# Reading a minibinder interface on a Tistrella phage tail assembly protein

The target is a phage tail assembly protein from Tistrella, or possibly one domain of it: MTDTVTIHLDTPVTVDGVPTDQIVLTRPRIGQLRGVKLLDVYQMEVGAVAELISRTSTPVLDPAVVDGLDPADFTRLCVGLLGFFGSGSGSSPTSSQPISR

The starting design is a three-helix minibinder of 92 residues: SRRARALERALETLRRRWDEIERRGLEFIREDFDELRRDAEDFGTAARAVEGRAKRGEISREESERLLFEAKLRYLRGVDRVFRRILERADQ

Computed backbone of the complex, before any changes:
């Protein structure tokens, strides 16, 4: 399965009053990448990664929630996103095409 | 500080390489993405270790921040290695 990945947080977060430690990320679509610089994602720039997470997570993680994550948990989410870029030959436009600005 | 300047130089180098990769329309291959993932996983492992030591009182908050900064610099050098390989591959 390459369309979603489930990330388990070491430190649960509260989403709509519910403690949550499982975040499902969905493969970003081109519209969800709009305004996100891939260089910033590759260098794990907090703002870009938080924005992309907020667009692709279930439950939805507002950027403020992402900003409050422990570095290890933030990195787990980032690794999940990076997995979508490197999975399957040509299954994602970003995995077989030049990376947009 | 010396470390802050090293980070800034690393980020500027990455920007220059990325601009060239983007300008030339160079492709990432599976190996490139796999390495980026491994480099990120290594950073996450370092971050977890620093967090654990801080929780056990083995290091101060200031030392914790320093160690995370050093781990980030190490990660950026890994990104640079990937970008360099892409450029070198294109020039062969």
């Amino acid at each position: 399965m390459t369309d979603t990945v489930t990330i388990h947080l070491d430190t649960p977060v509260t989403v709509d009053g519910v403690p949550t430690d499982q975040i499902v990320l969905t493969r970003p679509r081109i519209g969800q990448l709009r305004g996100v610089k891939l260089l910033d994602v590759y260098q794990m720039e907090v703002g870009a990664v938080a924005e992309l997470i907020s667009r692709t997570s279930t439950p939805v993680l507002d950027p403020a929630v992402v900003d409050g994550l422990d570095p290890a948990d933030f990195t787990r989410l980032c690794v999940g996103l990076l997995g979508f870029f490197g999975s399957g030959s040509g299954s994602s436009p970003t995995s077989s095409q030049p990376i947009s600005r | 500080s010396r470390r802050a300047r090293a980070l800034e130089r690393a980020l500027e180098t990455l920007r220059r390489r990325w601009d060239e990769i983007e300008r030339r329309g160079l492709e990432f291959i599976r190996e490139d993405f796999d390495e980026l993932r491994r480099d990120a996983e290594d950073f996450g492992t370092a971050a977890r270790a620093v967090e654990g030591r801080a929780k056990r009182g083995e290091i101060s908050r200031e030392e914790s921040e320093r160690l995370l900064f050093e781990a980030k610099l190490r990660y950026l050098r890994g990104v640079d290695r990937v970008f360099r390989r892409i450029l070198e591959r294109a020039d062969q």

The site spans the target's helical residues Leu38, Leu39, Tyr42 and Gln43, the adjoining Met44, a second helical stretch from Pro71 to Gly83, and nearby loops. All structures and binding effects described here come from computation, and none is a laboratory measurement. Each mutant is compared with the template, meaning the best design so far.

## G25L/A47W/K72F

What happens when three binder positions take large hydrophobic side chains? The combination is predicted to be strongly deleterious. In the template, Gly25 has no lasting target contact, Ala47 rests against the target's Pro71, and Lys72 hydrogen-bonds to the target backbone at Gln43 and Met44. The mutant cannot be placed reliably on the target. Crowding or lost hydrogen bonds could be responsible, but no single mutation can be blamed.

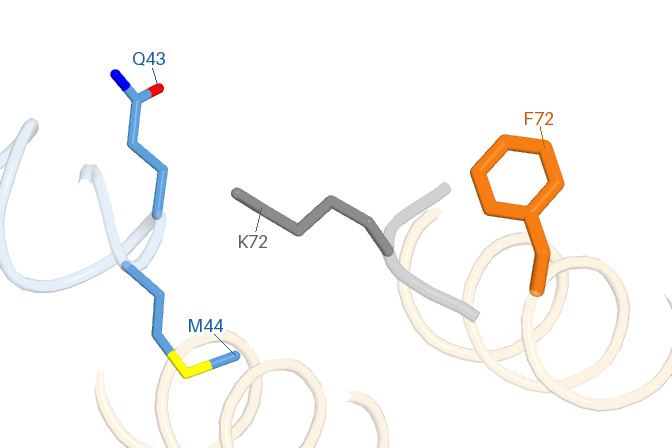
K72F, overlaid on the template's pose near target Gln43 and Met44, with the old side chain gray, the new one orange and target residues blue. Throughout, dashed lines are the polar contacts of just the one model drawn; the text goes by what most predictions agree on, which may be fewer bonds.

## W18H

Can histidine stand in for Trp18 on the binder's first helix? Predicted affinity is far lower. The tryptophan lies against the target's Leu38, Leu39 and Tyr42, and with histidine no dependable binding mode emerges. A smaller, more polar ring probably covers this hydrophobic patch poorly.

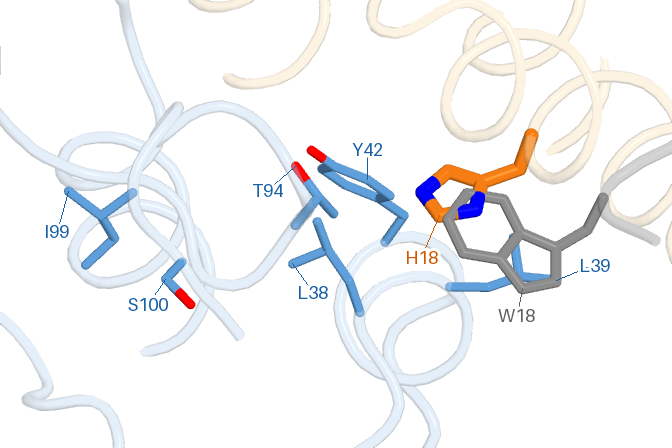
W18H beside target Leu38, Leu39 and Tyr42.

## W18N

How does asparagine fare at the same position? It too is predicted to be strongly deleterious, leaving the binder's placement uncertain. Its short amide offers little to the target's leucines, which supports the idea that this patch wants a broad nonpolar surface.

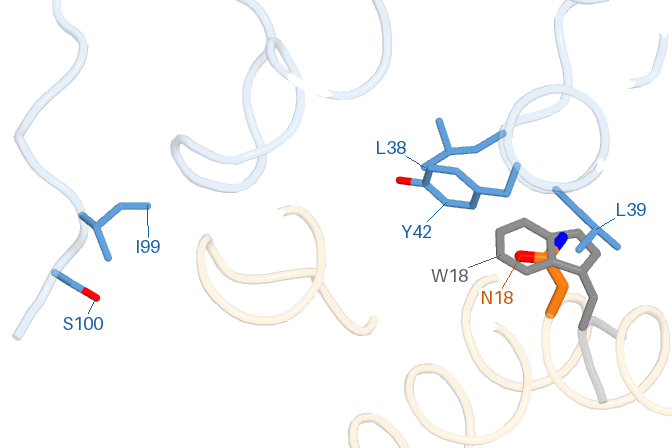
W18N with target Leu38, Leu39 and Tyr42.

## E22N

Does it matter if Glu22, further along the binder's first helix, becomes a neutral amide? The mutant has much lower predicted affinity. Glu22 holds no stable contact with the target, and the mutant gives no trustworthy complex, so contacts do not explain the loss.

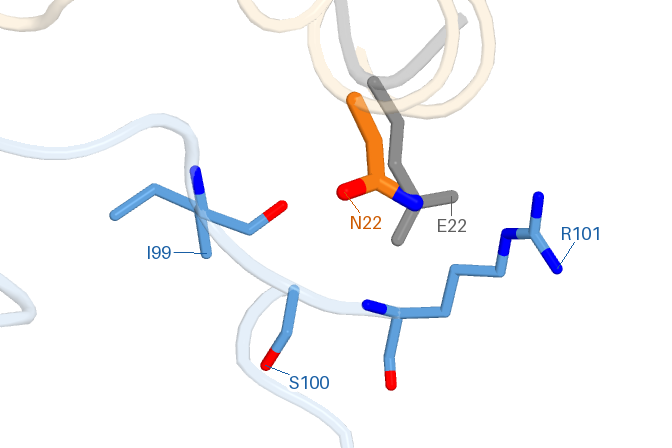
E22N, overlaid on the template's pose near target Ile99, Ser100 and Arg101.

## E22K

What if that charge is reversed? Lysine is also predicted to be highly deleterious, again without a well-defined complex. It suits helices well, so asparagine's weak helix preference cannot account for both results. The negative charge itself may matter, although no steady partner for it appears.

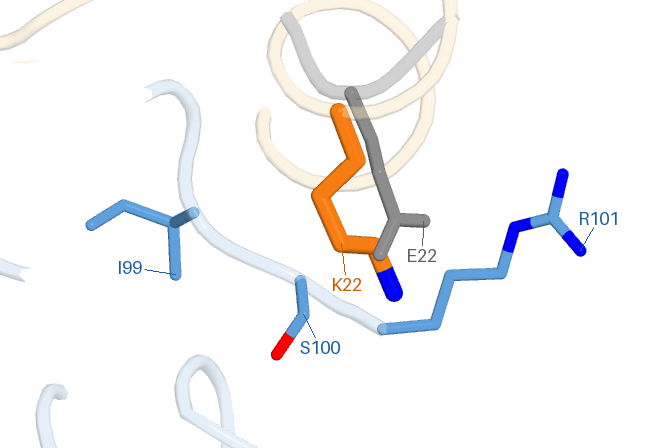
E22K, superimposed on the template's pose with target Ile99, Ser100 and Arg101.

## W18F/F33Y/Y75L

Are the binder's aromatic residues interchangeable with related side chains? Together, these swaps give far lower predicted affinity. Binder Trp18, Phe33 and Tyr75, one from each helix, all meet the target's Tyr42, with Tyr75 hydrogen-bonding to its backbone. The mutant has no reliable placement, perhaps because this shared fit is disturbed, but the individual effects cannot be separated.

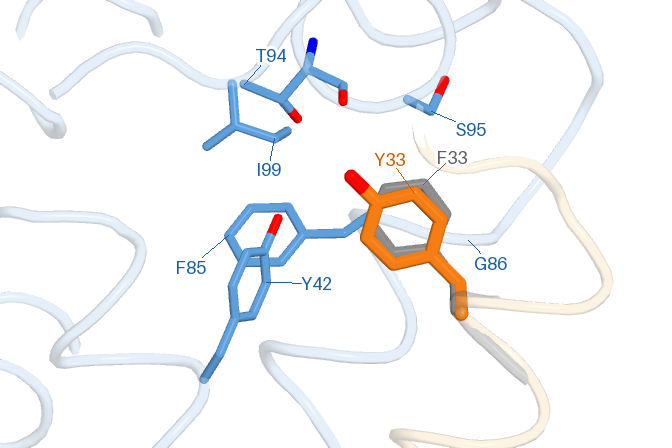
F33Y, overlaid on the template's pose near target Tyr42, Phe85 and Gly86.

## E41D

What does shortening the binder's Glu41 by one methylene do? The mutation is predicted to be strongly deleterious. Glu41, on the second helix, leans against the target's Val79, while the mutant's position is unresolved. Charge is unchanged, so shorter reach or aspartate's poorer helix preference is the likelier cause.

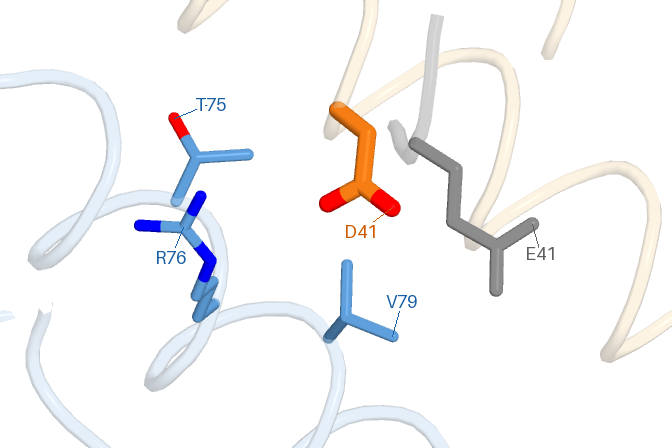
E41D beside target Thr75, Arg76 and Val79.

## W18Y/R37F/F43H

How does a different arrangement of rings perform? Predicted affinity is lower. Besides Trp18 on its leucine patch, the mutations replace binder Arg37, which contacts target Leu82, and binder Phe43, which contacts target Met44 and Thr75. Without a credible complex for the mutant, the loss cannot be divided among them.

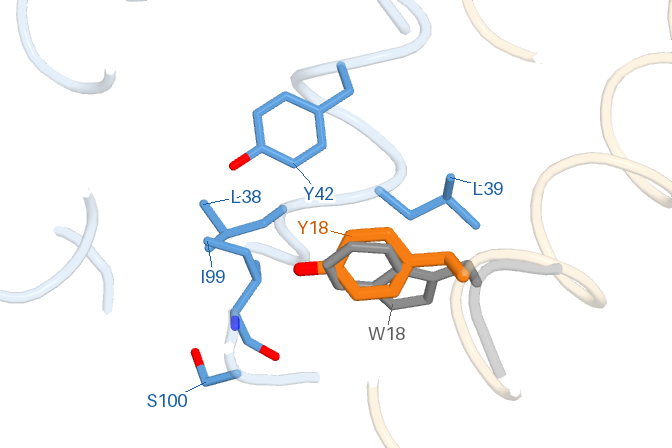
W18Y, overlaid on the template's pose with target Leu38, Leu39 and Tyr42.

## R30M/R37A/V79E

What follows from removing two binder arginines and adding an acid? This set is predicted to be severely deleterious. In the template, Arg30 hydrogen-bonds to the backbone of target Gly86, Arg37 lies against target Leu82, and the binder's Val79 grazes target Tyr42. The mutant finds no convincing position. Partly burying a charge near that tyrosine could be costly, though this mutant does not isolate the effect.

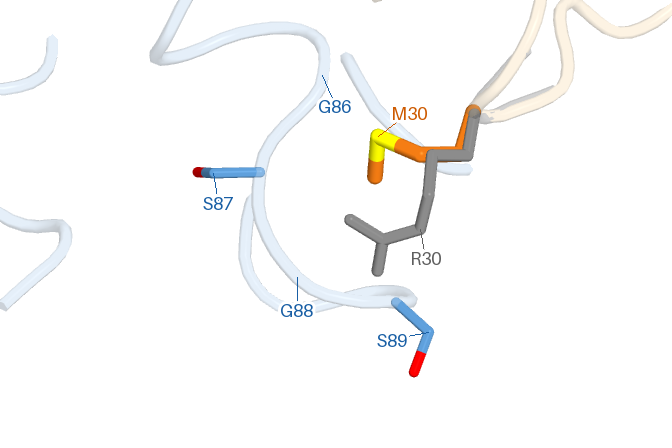
R30M, superimposed on the template's pose beside target Gly86, Ser87, Gly88 and Ser89.

## R48I

What if Arg48, on the binder's second helix, becomes a branched hydrophobic residue? Predicted affinity is far higher. Arg48 forms a salt bridge with target Asp10 but also sits near the positive charge of target Arg76. Ile48 instead nestles against target Ala72, Thr75 and Arg76, so relief of repulsion and better nonpolar packing plausibly outweigh the lost salt bridge.

Elsewhere, binder Ala40 replaces Arg37 against target Leu82, and binder Glu51 gains contact with target Ala72, including a hydrogen bond to its backbone. Binder Phe33 and Ala47 let go of target Tyr42 and Pro71, respectively. This mutant replaces the starting design as the template.

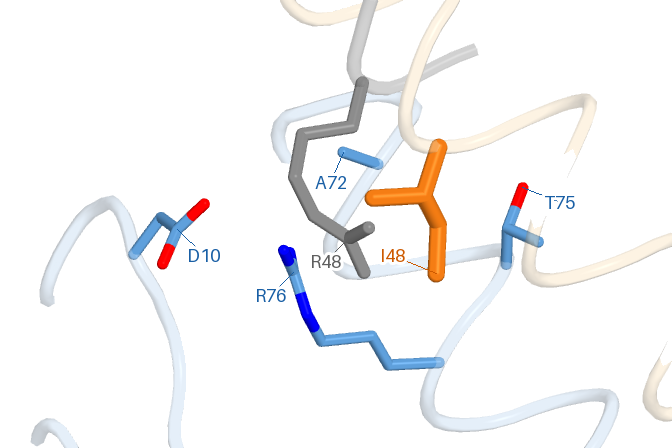
R48I with target Asp10, Ala72, Thr75 and Arg76.

## E27Q

Does neutralizing Glu27 in a binder loop make a difference? It is predicted to be strongly deleterious. Neither glutamate nor glutamine keeps a lasting contact with the target, so the interface offers no direct explanation.

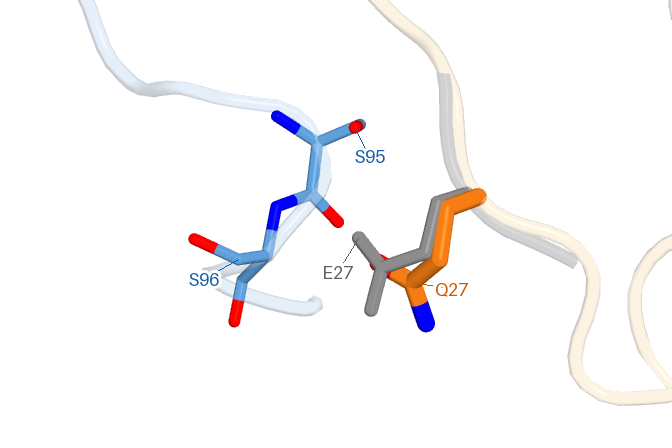
E27Q near target Ser95 and Ser96, with the template overlaid on the mutant's pose.

## K55N

How does asparagine do in place of Lys55 on the binder's second helix? Predicted affinity is lower. Lys55 hydrogen-bonds to target Thr11 and forms a salt bridge with target Asp70, whereas the short, neutral Asn55 only brushes Asp70. Binder Ile48 also loses target Thr75, and binder Glu51 loses its hydrogen bond to target Ala72. Reach and positive charge both seem useful here.

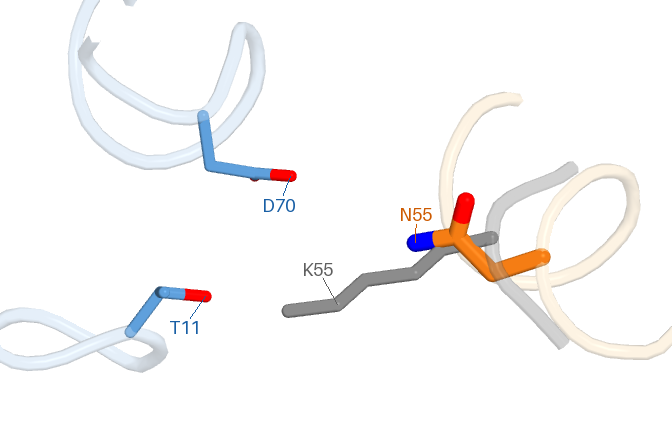
K55N beside target Thr11 and Asp70.

## W18H on the R48I template

With Ile48 in place, how does the binder respond to histidine at position 18? The mutation is again predicted to be deleterious, though less severely. Of the tryptophan's target partners, Leu38, Leu39 and Tyr42, histidine keeps only Leu39, and the binder moves on the target. This fits the earlier inference that the patch needs a broad ring.

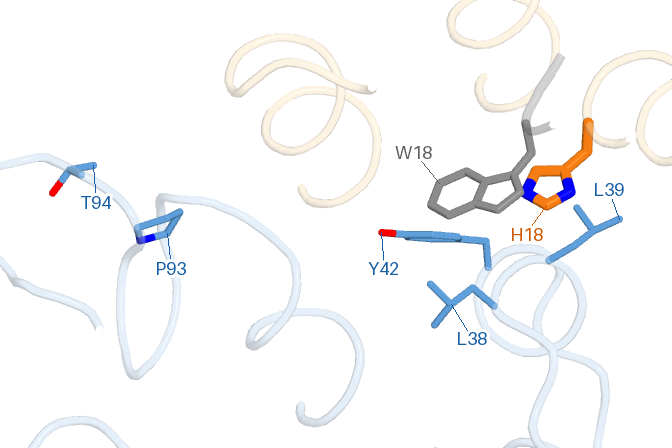
W18H on the R48I template, with target Leu38, Leu39 and Tyr42.

## Y75E

Can glutamate take over from Tyr75 on the binder's third helix? Predicted affinity is much lower. The tyrosine lies against target Tyr42 and Met44 and hydrogen-bonds to the backbone of Tyr42. The mutant cannot be positioned with confidence. Glutamate lacks both the ring and the hydroxyl donor, and its charge is probably unwelcome among these nonpolar groups.

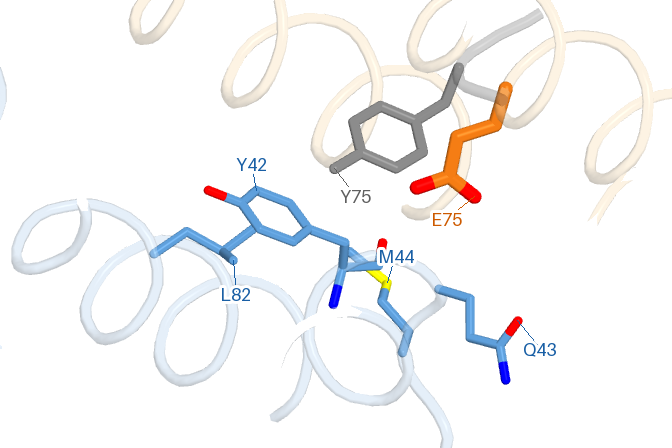
Y75E with target Tyr42, Gln43, Met44 and Leu82.

## G44M

What happens when Gly44 on the binder's second helix gains a long side chain? Methionine is predicted to be deleterious. Glycine only skims target Thr75 and Val79, while methionine presses against both and against Arg76. Yet binder Ala40, Ile48 and Glu51 lose packing with target Leu82, Thr75 and Ala72, respectively. Despite a new backbone hydrogen bond from binder Leu11 to target Gln43, the added bulk seems to cost more than it gives.

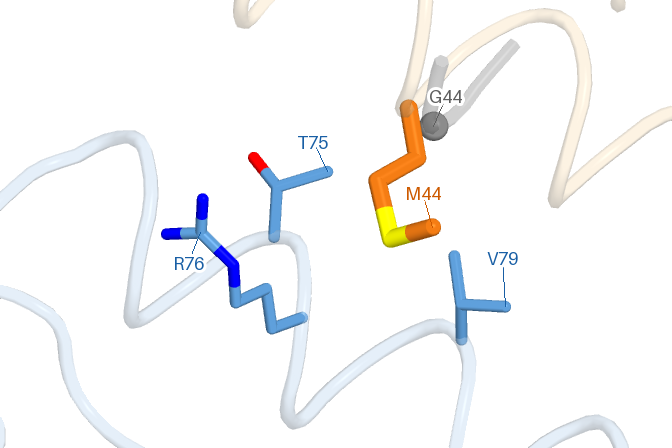
G44M beside target Thr75, Arg76 and Val79.

## G44N

Would a smaller, polar side chain behave differently there? Asparagine gives far lower predicted affinity than the template. It contacts target Thr75, and binder Tyr75 picks up target Gln43, but binder Arg37, Ala40 and Ile48 lose target Gly83, Leu82 and Ala72, respectively. Both replacements suggest that glycine lets this helix sit close, and an amide may also be costly to bury.

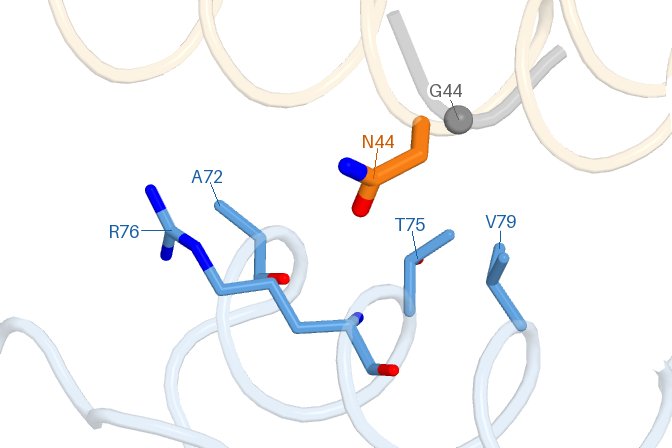
G44N with target Ala72, Thr75, Arg76 and Val79.

## D19E/E22N/L76Y

What comes of changing two acids on the binder's first helix and a leucine on its third? The trio is predicted to be strongly deleterious. Position 19 has no stable target contact either way, and position 22 only grazes the target's tail. Tyr76 keeps the leucine's contact with target Gln43 and hydrogen-bonds to its backbone, while binder Lys72 loses its own bond there. E22N is a suspect because it fares badly alone in the starting design, but the others may contribute.

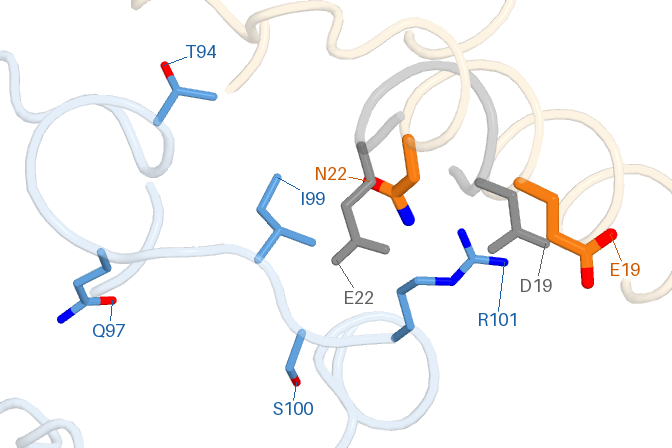
E22N and D19E near target Gln97, Ile99, Ser100 and Arg101.

## R30E

How does a charge reversal at the start of the binder's second helix play out? It is predicted to be beneficial. In this template Arg30 scarcely reaches target Gly88. Glu30 settles against target Gly86 and Ser87, hydrogen-bonding to the Ser87 side chain and the backbone of Ser87 and Gly88. A carboxylate readily accepts bonds from hydroxyls and backbone amides, which likely suits this loop. The binder also repositions, and its Leu11 backbone bonds to target Gln43. The template becomes R30E/R48I.

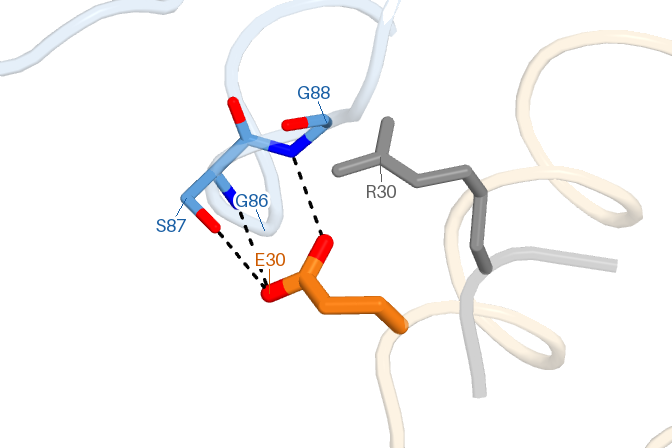
R30E beside target Gly86, Ser87 and Gly88.

## E51Y/L76F/V79I

What do larger side chains at binder positions 51, 76 and 79 bring? Predicted affinity is higher. Tyr51 keeps the glutamate's contacts with target Pro71 and Ala72 while removing an acid from the neighbourhood of target Asp70. On the third helix, Phe76 and Ile79 turn glancing touches into close packing with target Gln43 and Tyr42, respectively. Binder Leu11 and Lys72 lose their hydrogen bonds to target Gln43, and binder Phe43 loses target Thr75. Fuller packing may outweigh these losses, though no one mutation can take the credit. All three are carried forward.

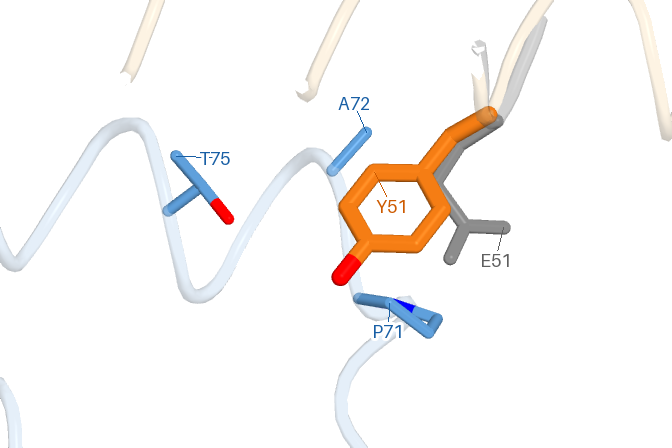
E51Y with target Pro71, Ala72 and Thr75.

## R30E/R48I/E51Y/L76F/V79I

The best design overall has a confidently modelled interface and far higher predicted affinity than the start: SRRARALERALETLRRRWDEIERRGLEFIEEDFDELRRDAEDFGTAAIAVYGRAKRGEISREESERLLFEAKLRYFRGIDRVFRRILERADQ

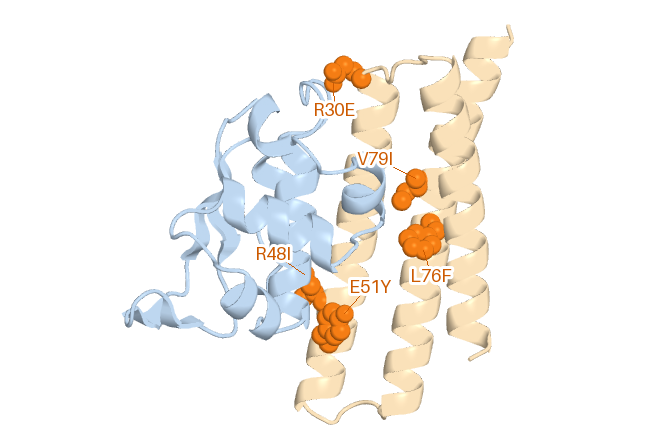
The whole final complex, with the target pale blue, the binder pale orange and the side chains that differ from the start as orange spheres.

## What this target wants from a binder

The predictions favor broad hydrophobic cover over the target's Leu38, Leu39, Tyr42, Gln43 and Met44. Binder Trp18 supplies a large ring, and Tyr75 combines a ring with a hydrogen bond to the target backbone. Binder Leu11, Arg15, Leu36, Phe43, Phe76, Ile79 and Phe83 complete this surface.

Along the target's Pro71 to Gly83 helix, they favor a nonpolar isoleucine at binder position 48 and glycine at 44, with Ala40 and Tyr51 alongside. Tyr51, Phe76 and Ile79 are supported only as a group. At the target's Phe85 to Gly88 loop, they favor a hydrogen-bond acceptor, binder Glu30, accompanied by packing from Phe33 and bonds from Arg37 to the target backbone.

The same predictions argue against arginine facing the target's Arg76, smaller polar residues at binder positions 18 and 75, added bulk at 44, and shortening Glu41 or Lys55. They also favor keeping binder Glu22 and Glu27, a reminder that a residue without a steady target contact is not necessarily free to change.